Reading a nanobody interface on a bacterial methyltransferase

Target, methylated-DNA--[protein]-cysteine S-methyltransferase: MNQKIFQIPNFHFYFRILFNQDKLYELTFSEKKSVLIDRQLSLKIINNTRSKFGKEVKNQLSAYFNQKLTSFDIKTHYEGSEFSKKVFNEISAIPYGKTLSYKALAEKIKEPKSARAVGRASGSNKVPIIIPCHRVVGSKGELVGYSGGGGLLFKSYLQLLEKK

Starting nanobody: QVQLQESGGGLVQPGGSLRLSCSASGSTSSISFMGWYRQALGKQRELVANIASGGRALYIDSVKGRFTISRDNAKNMVYLQMNSLKPEDTAVYFCNALSLLGGGFFDSPGYWGQGTQVTVSS

Backbone model:
Amino acid sequence: MNQKIFQIPNFHFYFRILFNQDKLYELTFSEKKSVLIDRQLSLKIINNTRSKFGKEVKNQLSAYFNQKLTSFDIKTHYEGSEFSKKVFNEISAIPYGKTLSYKALAEKIKEPKSARAVGRASGSNKVPIIIPCHRVVGSKGELVGYSGGGGLLFKSYLQLLEKK
Amino acid sequence: QVQLQESGGGLVQPGGSLRLSCSASGSTSSISFMGWYRQALGKQRELVANIASGGRALYIDSVKGRFTISRDNAKNMVYLQMNSLKPEDTAVYFCNALSLLGGGFFDSPGYWGQGTQVTVSS
Repeated sequence: MNQKIFQIPNFHFYFRILFNQDKLYELTFSEKKSVLIDRQLSLKIINNTRSKFGKEVKNQLSAYFNQKLTSFDIKTHYEGSEFSKKVFNEISAIPYGKTLSYKALAEKIKEPKSARAVGRASGSNKVPIIIPCHRVVGSKGELVGYSGGGGLLFKSYLQLLEKK
Repeated sequence: QVQLQESGGGLVQPGGSLRLSCSASGSTSSISFMGWYRQALGKQRELVANIASGGRALYIDSVKGRFTISRDNAKNMVYLQMNSLKPEDTAVYFCNALSLLGGGFFDSPGYWGQGTQVTVSS
């Protein structure tokens, strides 16, 4: 398992990616590089700044934040419930600059009474931005977290970034 | 662990200007994003402007060209310069801050001020 820690031009915060040769497992970010370093205490994780795949992930994220990329071409890995896989597949289908409600997403996966469970699954996303959970909103288009707080400002930043 | 205090609201005529300020105190070294939201009477809170720690600012369409968000990291301040004010800008304006400490969107703490009233009326 490989990791890469990097910055994107015009941002102070750091990104960390966890990946093998062909799939992205995790995307994390912090204002402090030390927080990301502490998360890499596993003996099975190798710093790999020369991987073609890792460089491609960095390049696509850079293009996204510079508003030059509207769709990611990066394979992702998920280990977990089949319900969450369905949720992430439908989230990944939400077009750039568009949003979908938790209720509408639940209807699309044929689980119309499961909007809360969809919200919980969306919050478990290990590769945010690339699996665009920021494009899922409340029924009135409101920017609310289902747990009531953190991340709303970054979520709204990504939504505004995508509006043009 | 972060406390936000807004100031600078008030009553102003259409076409007028106001400058809102937000002071951050506490564990401010990890704040990645700051922004302004507003809530008009009987409506939901909406984003107005957002600024990253690197200074990149984004705005909703209805305020572009009229409002400017800026940030002084040394003073832990964020400002909203509001020009060419319209009656539809009348709202309570809230400062918001986000610390990105790793993980997903929902794992990072977010903080809100108590709000400052802006009233645009002739």

The site combines target loops around F13, E31 and P128, a strand carrying F29, and a largely hydrophobic helical stretch from G150 to L161. Both chains are numbered sequentially, without an antibody scheme, and all mutations are in the binder. Every structure and binding effect here is computed, not measured.

Does F33W, in CDR1, retain, exceed or fall short of the starting design's binding? It is predicted to fall short. Binder F33 lies against target F13, L153, F154 and Y157, whereas the tryptophan candidate cannot be placed reliably. The larger ring may not fit this hydrophobic patch.

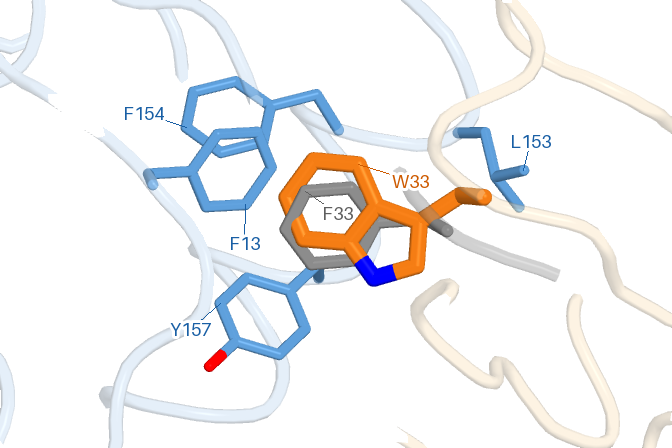
F33W near target F13, L153, F154 and Y157, with the old side chain gray, the new one orange and target residues blue. These views use one predicted model apiece and draw its polar contacts as dashes; a bond that most other predictions lack is treated as absent in the text.

Is it true that F105P, in CDR3, leaves binding unaffected? No, predicted binding rises sharply, and the mutation is kept. Phenylalanine touches target P128, C133, H134, F154 and L158 and shares a backbone hydrogen bond with G151. Proline touches only F29, P128 and F154, while binder F106 trades target G123 for P128 and G151. These contacts do not explain the gain, though proline may stiffen the loop usefully.

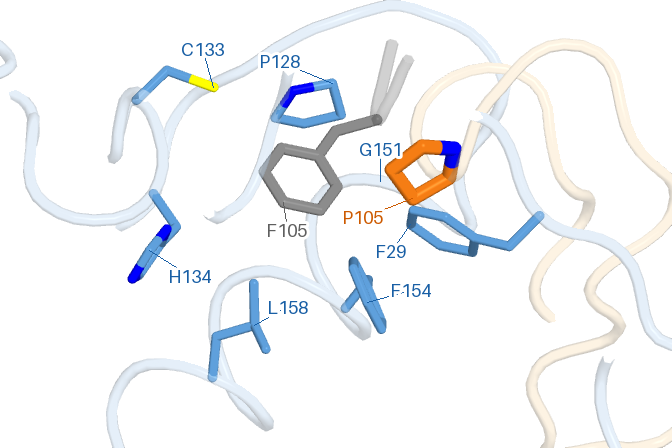
F105P with target F29, P128, H134 and F154.

Does L100F, in CDR3, bind better or worse than the best design so far? Neither; predicted binding is about equal, so leucine stays. Both residues meet target F13, F29 and S30. The ring adds F154 but loses a backbone hydrogen bond to S30, and binder F106 leaves target P128 and G151. Gains and losses may cancel.

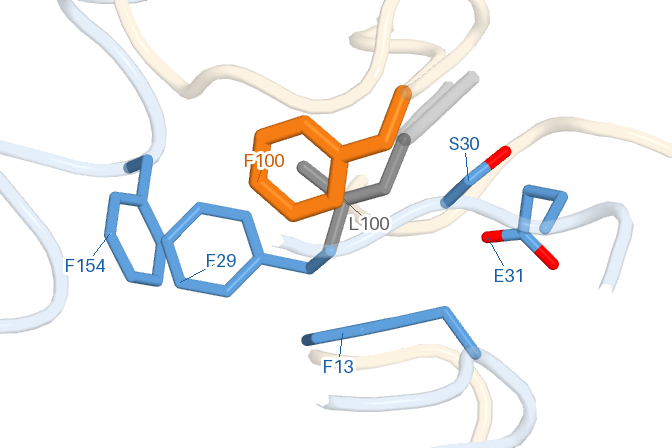
L100F with target F13, F29, S30 and F154.

Would S108A, in CDR3, bind any differently? Yes, more weakly in the model. Serine shares a backbone hydrogen bond with target G150, while alanine only grazes G150 and G151. Since the lost bond belongs to the main chain, the hydroxyl may help indirectly by shaping the loop.

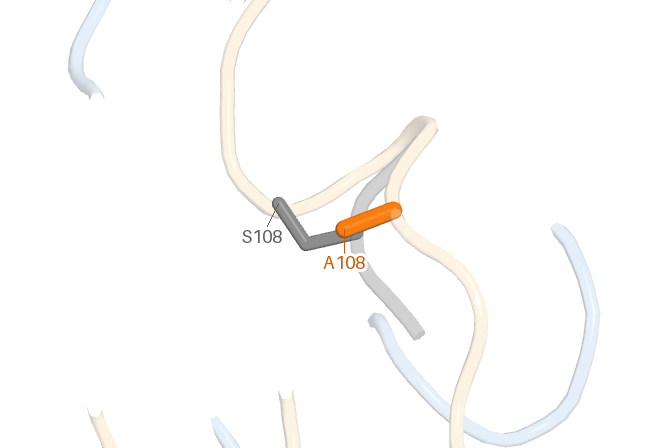
S108A, with no target residue near enough to draw.

Does L100D+F106V, both in CDR3, retain, exceed or fall short of the best design so far? It falls far short in the prediction. Aspartate hydrogen-bonds to target S30 and the E31 backbone but gives up packing with F13 and F29. Valine keeps target P128 and exchanges C133 and G151 for F29, Y146 and F154. Binder S32 also loses its bond to target E31. A charge beside aromatic rings and a glutamate is plausibly costly, but either mutation could be responsible.

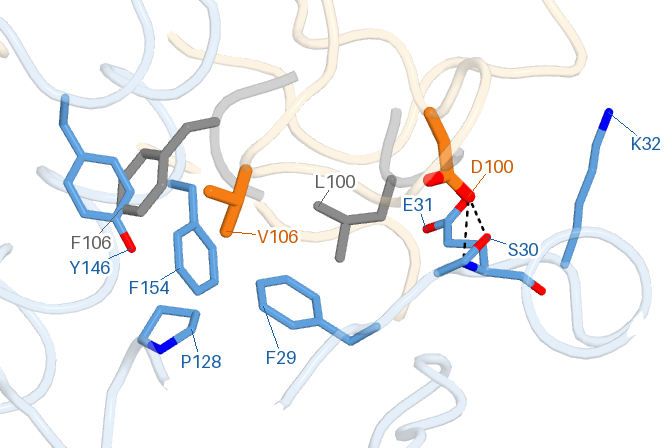
L100D+F106V with target F29, S30, E31, P128 and Y146.

Is binding unaffected by F106L? No, it is predicted to drop steeply. Binder F106 rests against target P128, C133 and G151, and with leucine the model finds no dependable arrangement. Hydrophobicity alone seems insufficient here; the flat ring may matter.

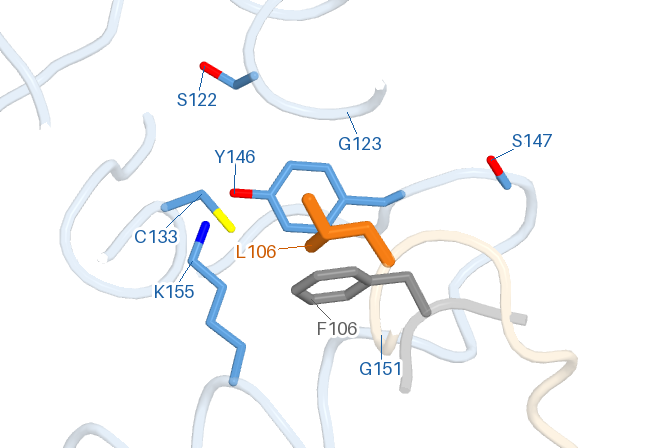
F106L with target G123, C133, Y146 and G151.

Does R56L+L98K, in CDR2 and CDR3, bind better or worse? Much worse, by prediction, with the binder's position uncertain. Binder R56 hydrogen-bonds to target Q67 and the F65 backbone, which leucine's side chain cannot do. Lysine puts a charge where binder L98 nestles against target G150, L153 and F154. The two effects cannot be separated.

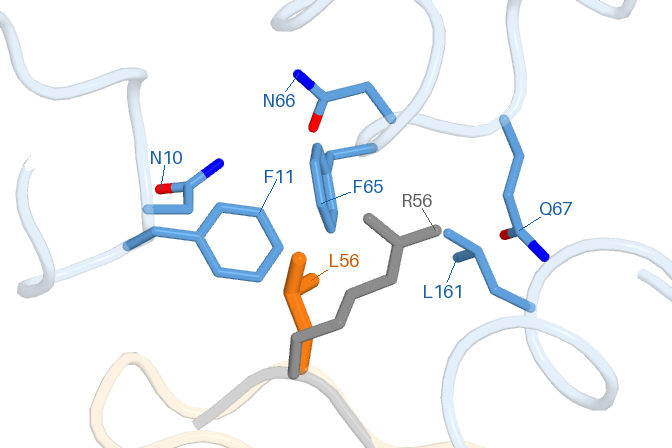
R56L, laid onto the earlier design's pose, with target F11, F65 and Q67.

Would F33R+G110S, in CDR1 and CDR3, bind any differently? Yes, far more weakly in the model, which yields no trustworthy complex. Arginine replaces a ring that sits among target F13, F154 and Y157. Serine adds bulk where glycine skims target G148 to G150 and L153. Either could disrupt the fit.

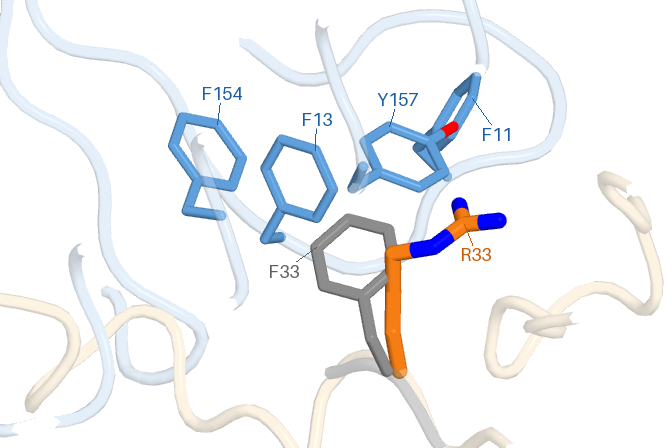
F33R, laid onto the earlier design's pose, with target F13, F154 and Y157.

Does S32A, in CDR1, retain, exceed or fall short of the best design so far? Its predicted binding falls short. Serine hydrogen-bonds to target E31, which alanine merely brushes, and binder F106 loses target G151. The missing hydroxyl is the likely cause.

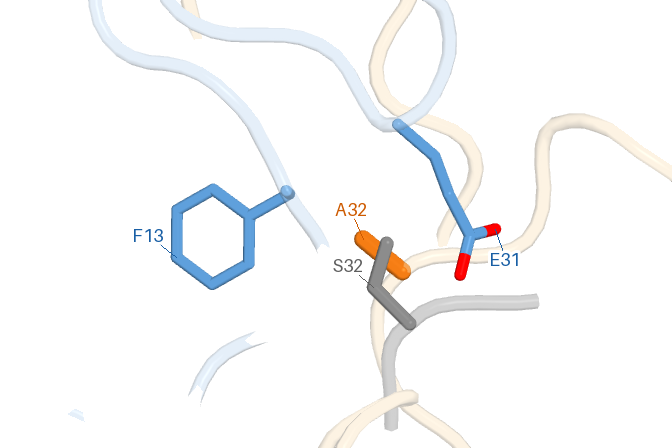
S32A with target F13 and E31.

Is it true that P105W+P109D, both in CDR3, leaves binding unaffected? No, computed binding drops greatly. Tryptophan keeps target F29 and P128 but loses F154, and aspartate makes no lasting contact where proline grazes G150. Binder Y37 loses its hydrogen bond to target S156, and binder F106 leaves target P128 and C133. Removing both prolines may rearrange the loop, but neither mutation can be singled out.

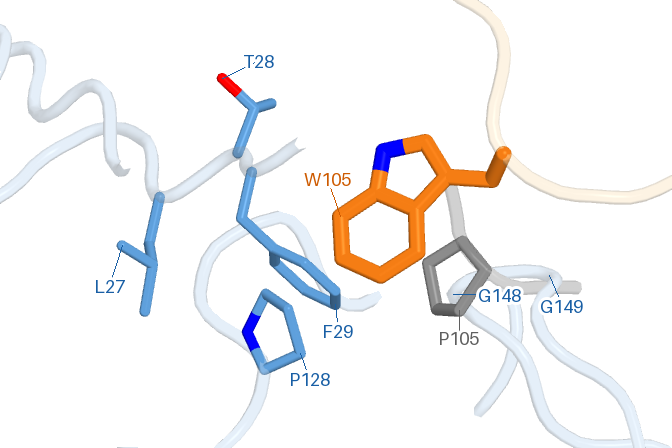
P105W, with the old binder laid onto the new pose, near target T28, F29 and P128.

Does S32Y bind better or worse? Far worse in the prediction, with no reliable placement. Tyrosine has a hydroxyl too, but on a long, bulky side chain that probably cannot reproduce serine's close hydrogen bond to target E31.

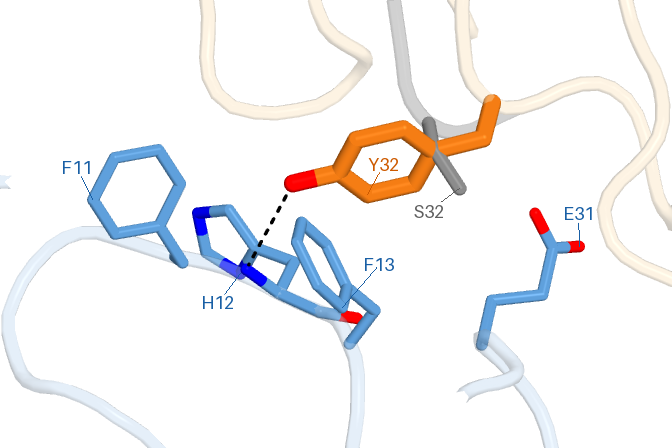
S32Y with target F11, H12, F13 and E31.

Would L58F, in CDR2, bind any differently? Yes, it is expected to bind much more weakly, and its docking is uncertain. Leucine fits against target Y157, L160 and L161 on the helix. A rigid ring is also hydrophobic but may be the wrong shape.

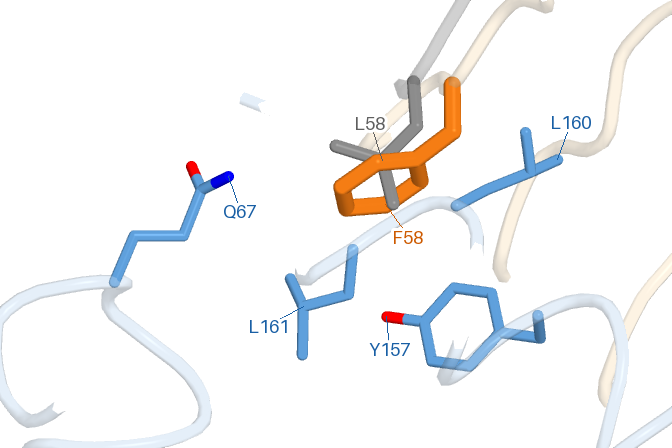
L58F with target Y157, L160 and L161.

Does R56F retain, exceed or fall short of the best design so far? It exceeds it in the model and is carried forward. Arginine's hydrogen bonds to target F65 and Q67 give way to packing against N10, F11, N66 and Q67. A ring covering this surface may be worth more than polar bonds that compete with water.

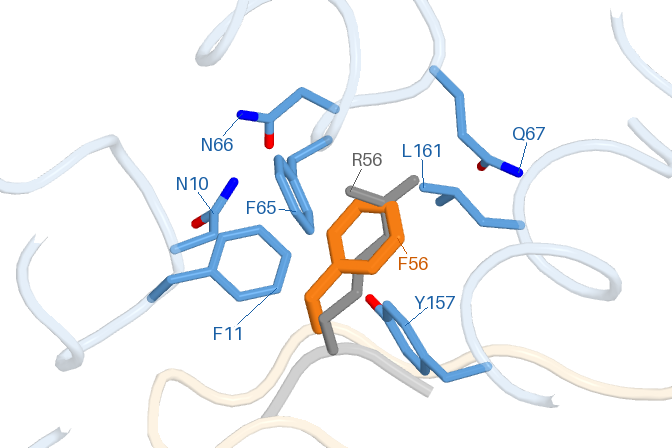
R56F with target N10, F11, N66 and Q67.

Is binding unaffected by D107G, in CDR3? Yes, essentially so in the prediction, and it is not adopted. Aspartate only skims target S147 and glycine has no steady partner, so little seems at stake, although binder F106 loses target C133.

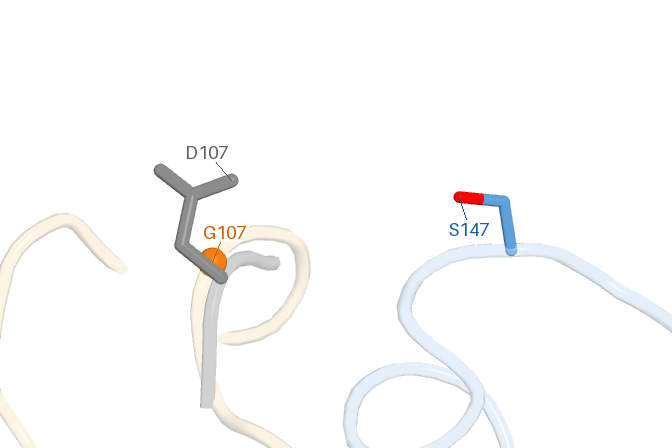
D107G with target S147.

Does L100F+P109A bind better or worse? Better, by prediction, and both are kept. Phenylalanine trades target F13 for F154 and loses a backbone bond with E31, while alanine, like proline, only brushes the glycines around G150. Binder S53 gains a hydrogen bond to target H12, and binder I60 reaches target L160. L100F alone was neutral on an earlier design, so the benefit may involve alanine or the combination.

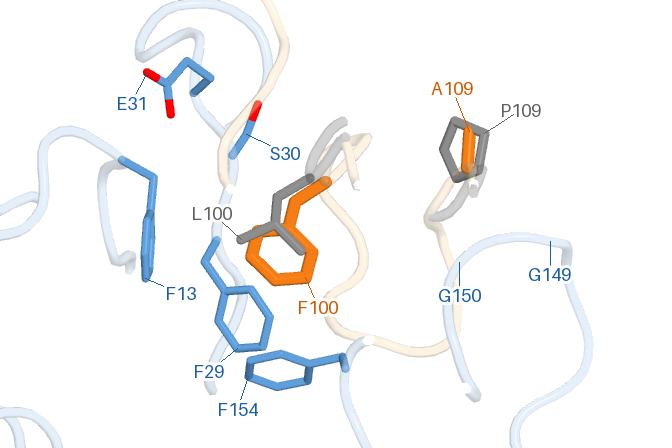
L100F+P109A with target F29, S30, G150 and F154.

Would S32D+G110F bind any differently? Yes, far more weakly in the model, with no convincing complex. Binder S32 now rests against target F13, and aspartate would bring a negative charge near target E31. Phenylalanine may crowd target G149, G150 and L153, which glycine just reaches. Both are plausible causes.

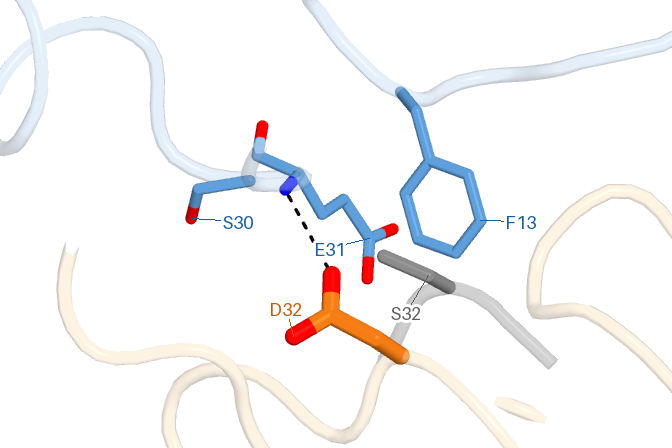
S32D with target F13, S30 and E31.

Does L58D retain, exceed or fall short of the best design so far? It is predicted to fall far short and cannot be positioned with confidence. Replacing leucine with a short, charged side chain likely forfeits the hydrophobic packing against target Y157, L160 and L161.

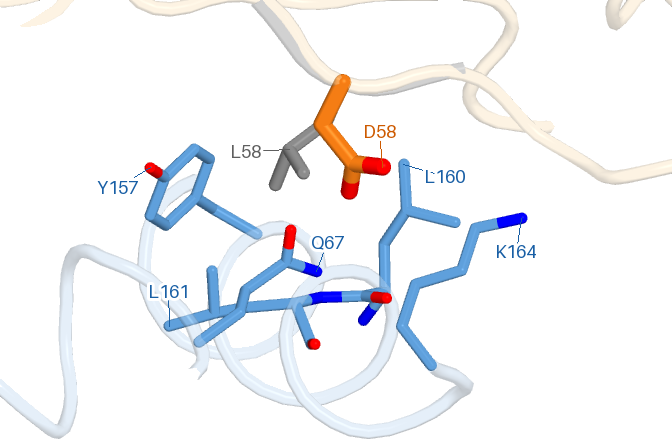
L58D, laid onto the earlier design's pose, with target Y157, L160 and L161.

Is it true that P105W+D107G leaves binding unaffected? No, predicted binding rises, and both are kept. Tryptophan retains proline's contacts with target F29, P128, Y146 and F154, adds H134, G151, K155 and L158, and hydrogen-bonds to the G151 backbone. Position 107 still has no steady partner. Glycine may let the loop seat the large ring, which fared poorly alongside P109D, but the credit belongs to the pair.

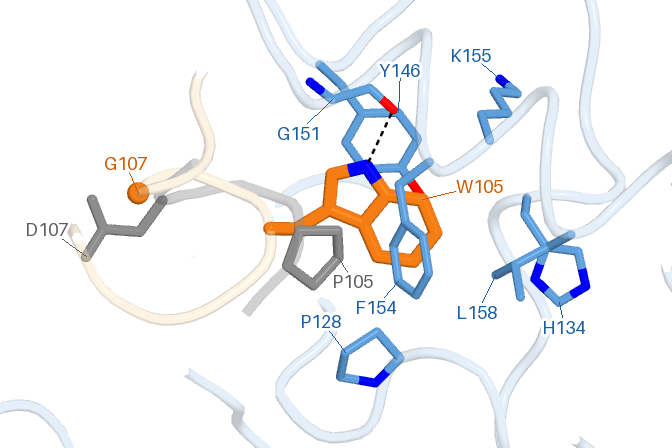
P105W+D107G with target P128, H134, Y146, G151 and F154.

This last candidate is the best overall, with a confidently modelled interface and far better predicted binding than the start. Relative to the start it carries R56F+L100F+F105W+D107G+P109A.

Final nanobody: QVQLQESGGGLVQPGGSLRLSCSASGSTSSISFMGWYRQALGKQRELVANIASGGFALYIDSVKGRFTISRDNAKNMVYLQMNSLKPEDTAVYFCNALSFLGGGWFGSAGYWGQGTQVTVSS

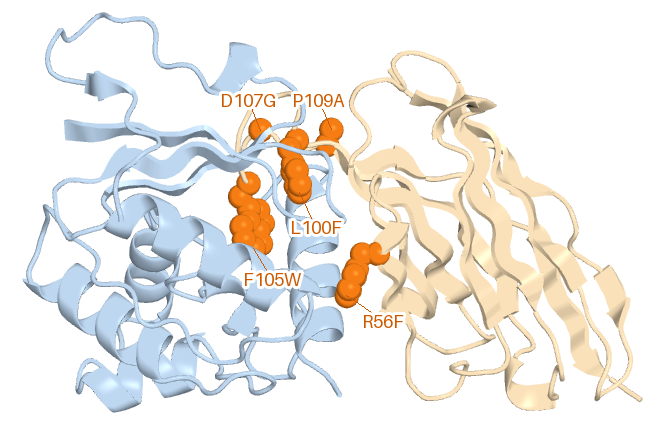
The whole final complex, with the target pale blue, the binder pale orange and side chains that differ from the start as orange spheres.

The predictions favor well-fitted hydrophobic side chains across this site. Binder F33, L58 and L98 cover the target helix from L153 to L161, binder F56 rests by target F11, and binder position 100 takes leucine or phenylalanine against target F29. In CDR3, phenylalanine is preferred at 106, while 105 does well as proline or, with G107 and A109 present, as tryptophan filling the space between target P128 and F154. Small serines are favored at binder 32, beside target E31, and at 108, beside the target's glycines.

The predictions argue against larger rings at binder 32, 33 and 58, leucine at 106 and aspartate at 58. Charges at 32, 33, 98, 100 and 109, and side chains at 110, also look risky, though that evidence comes only from paired mutations.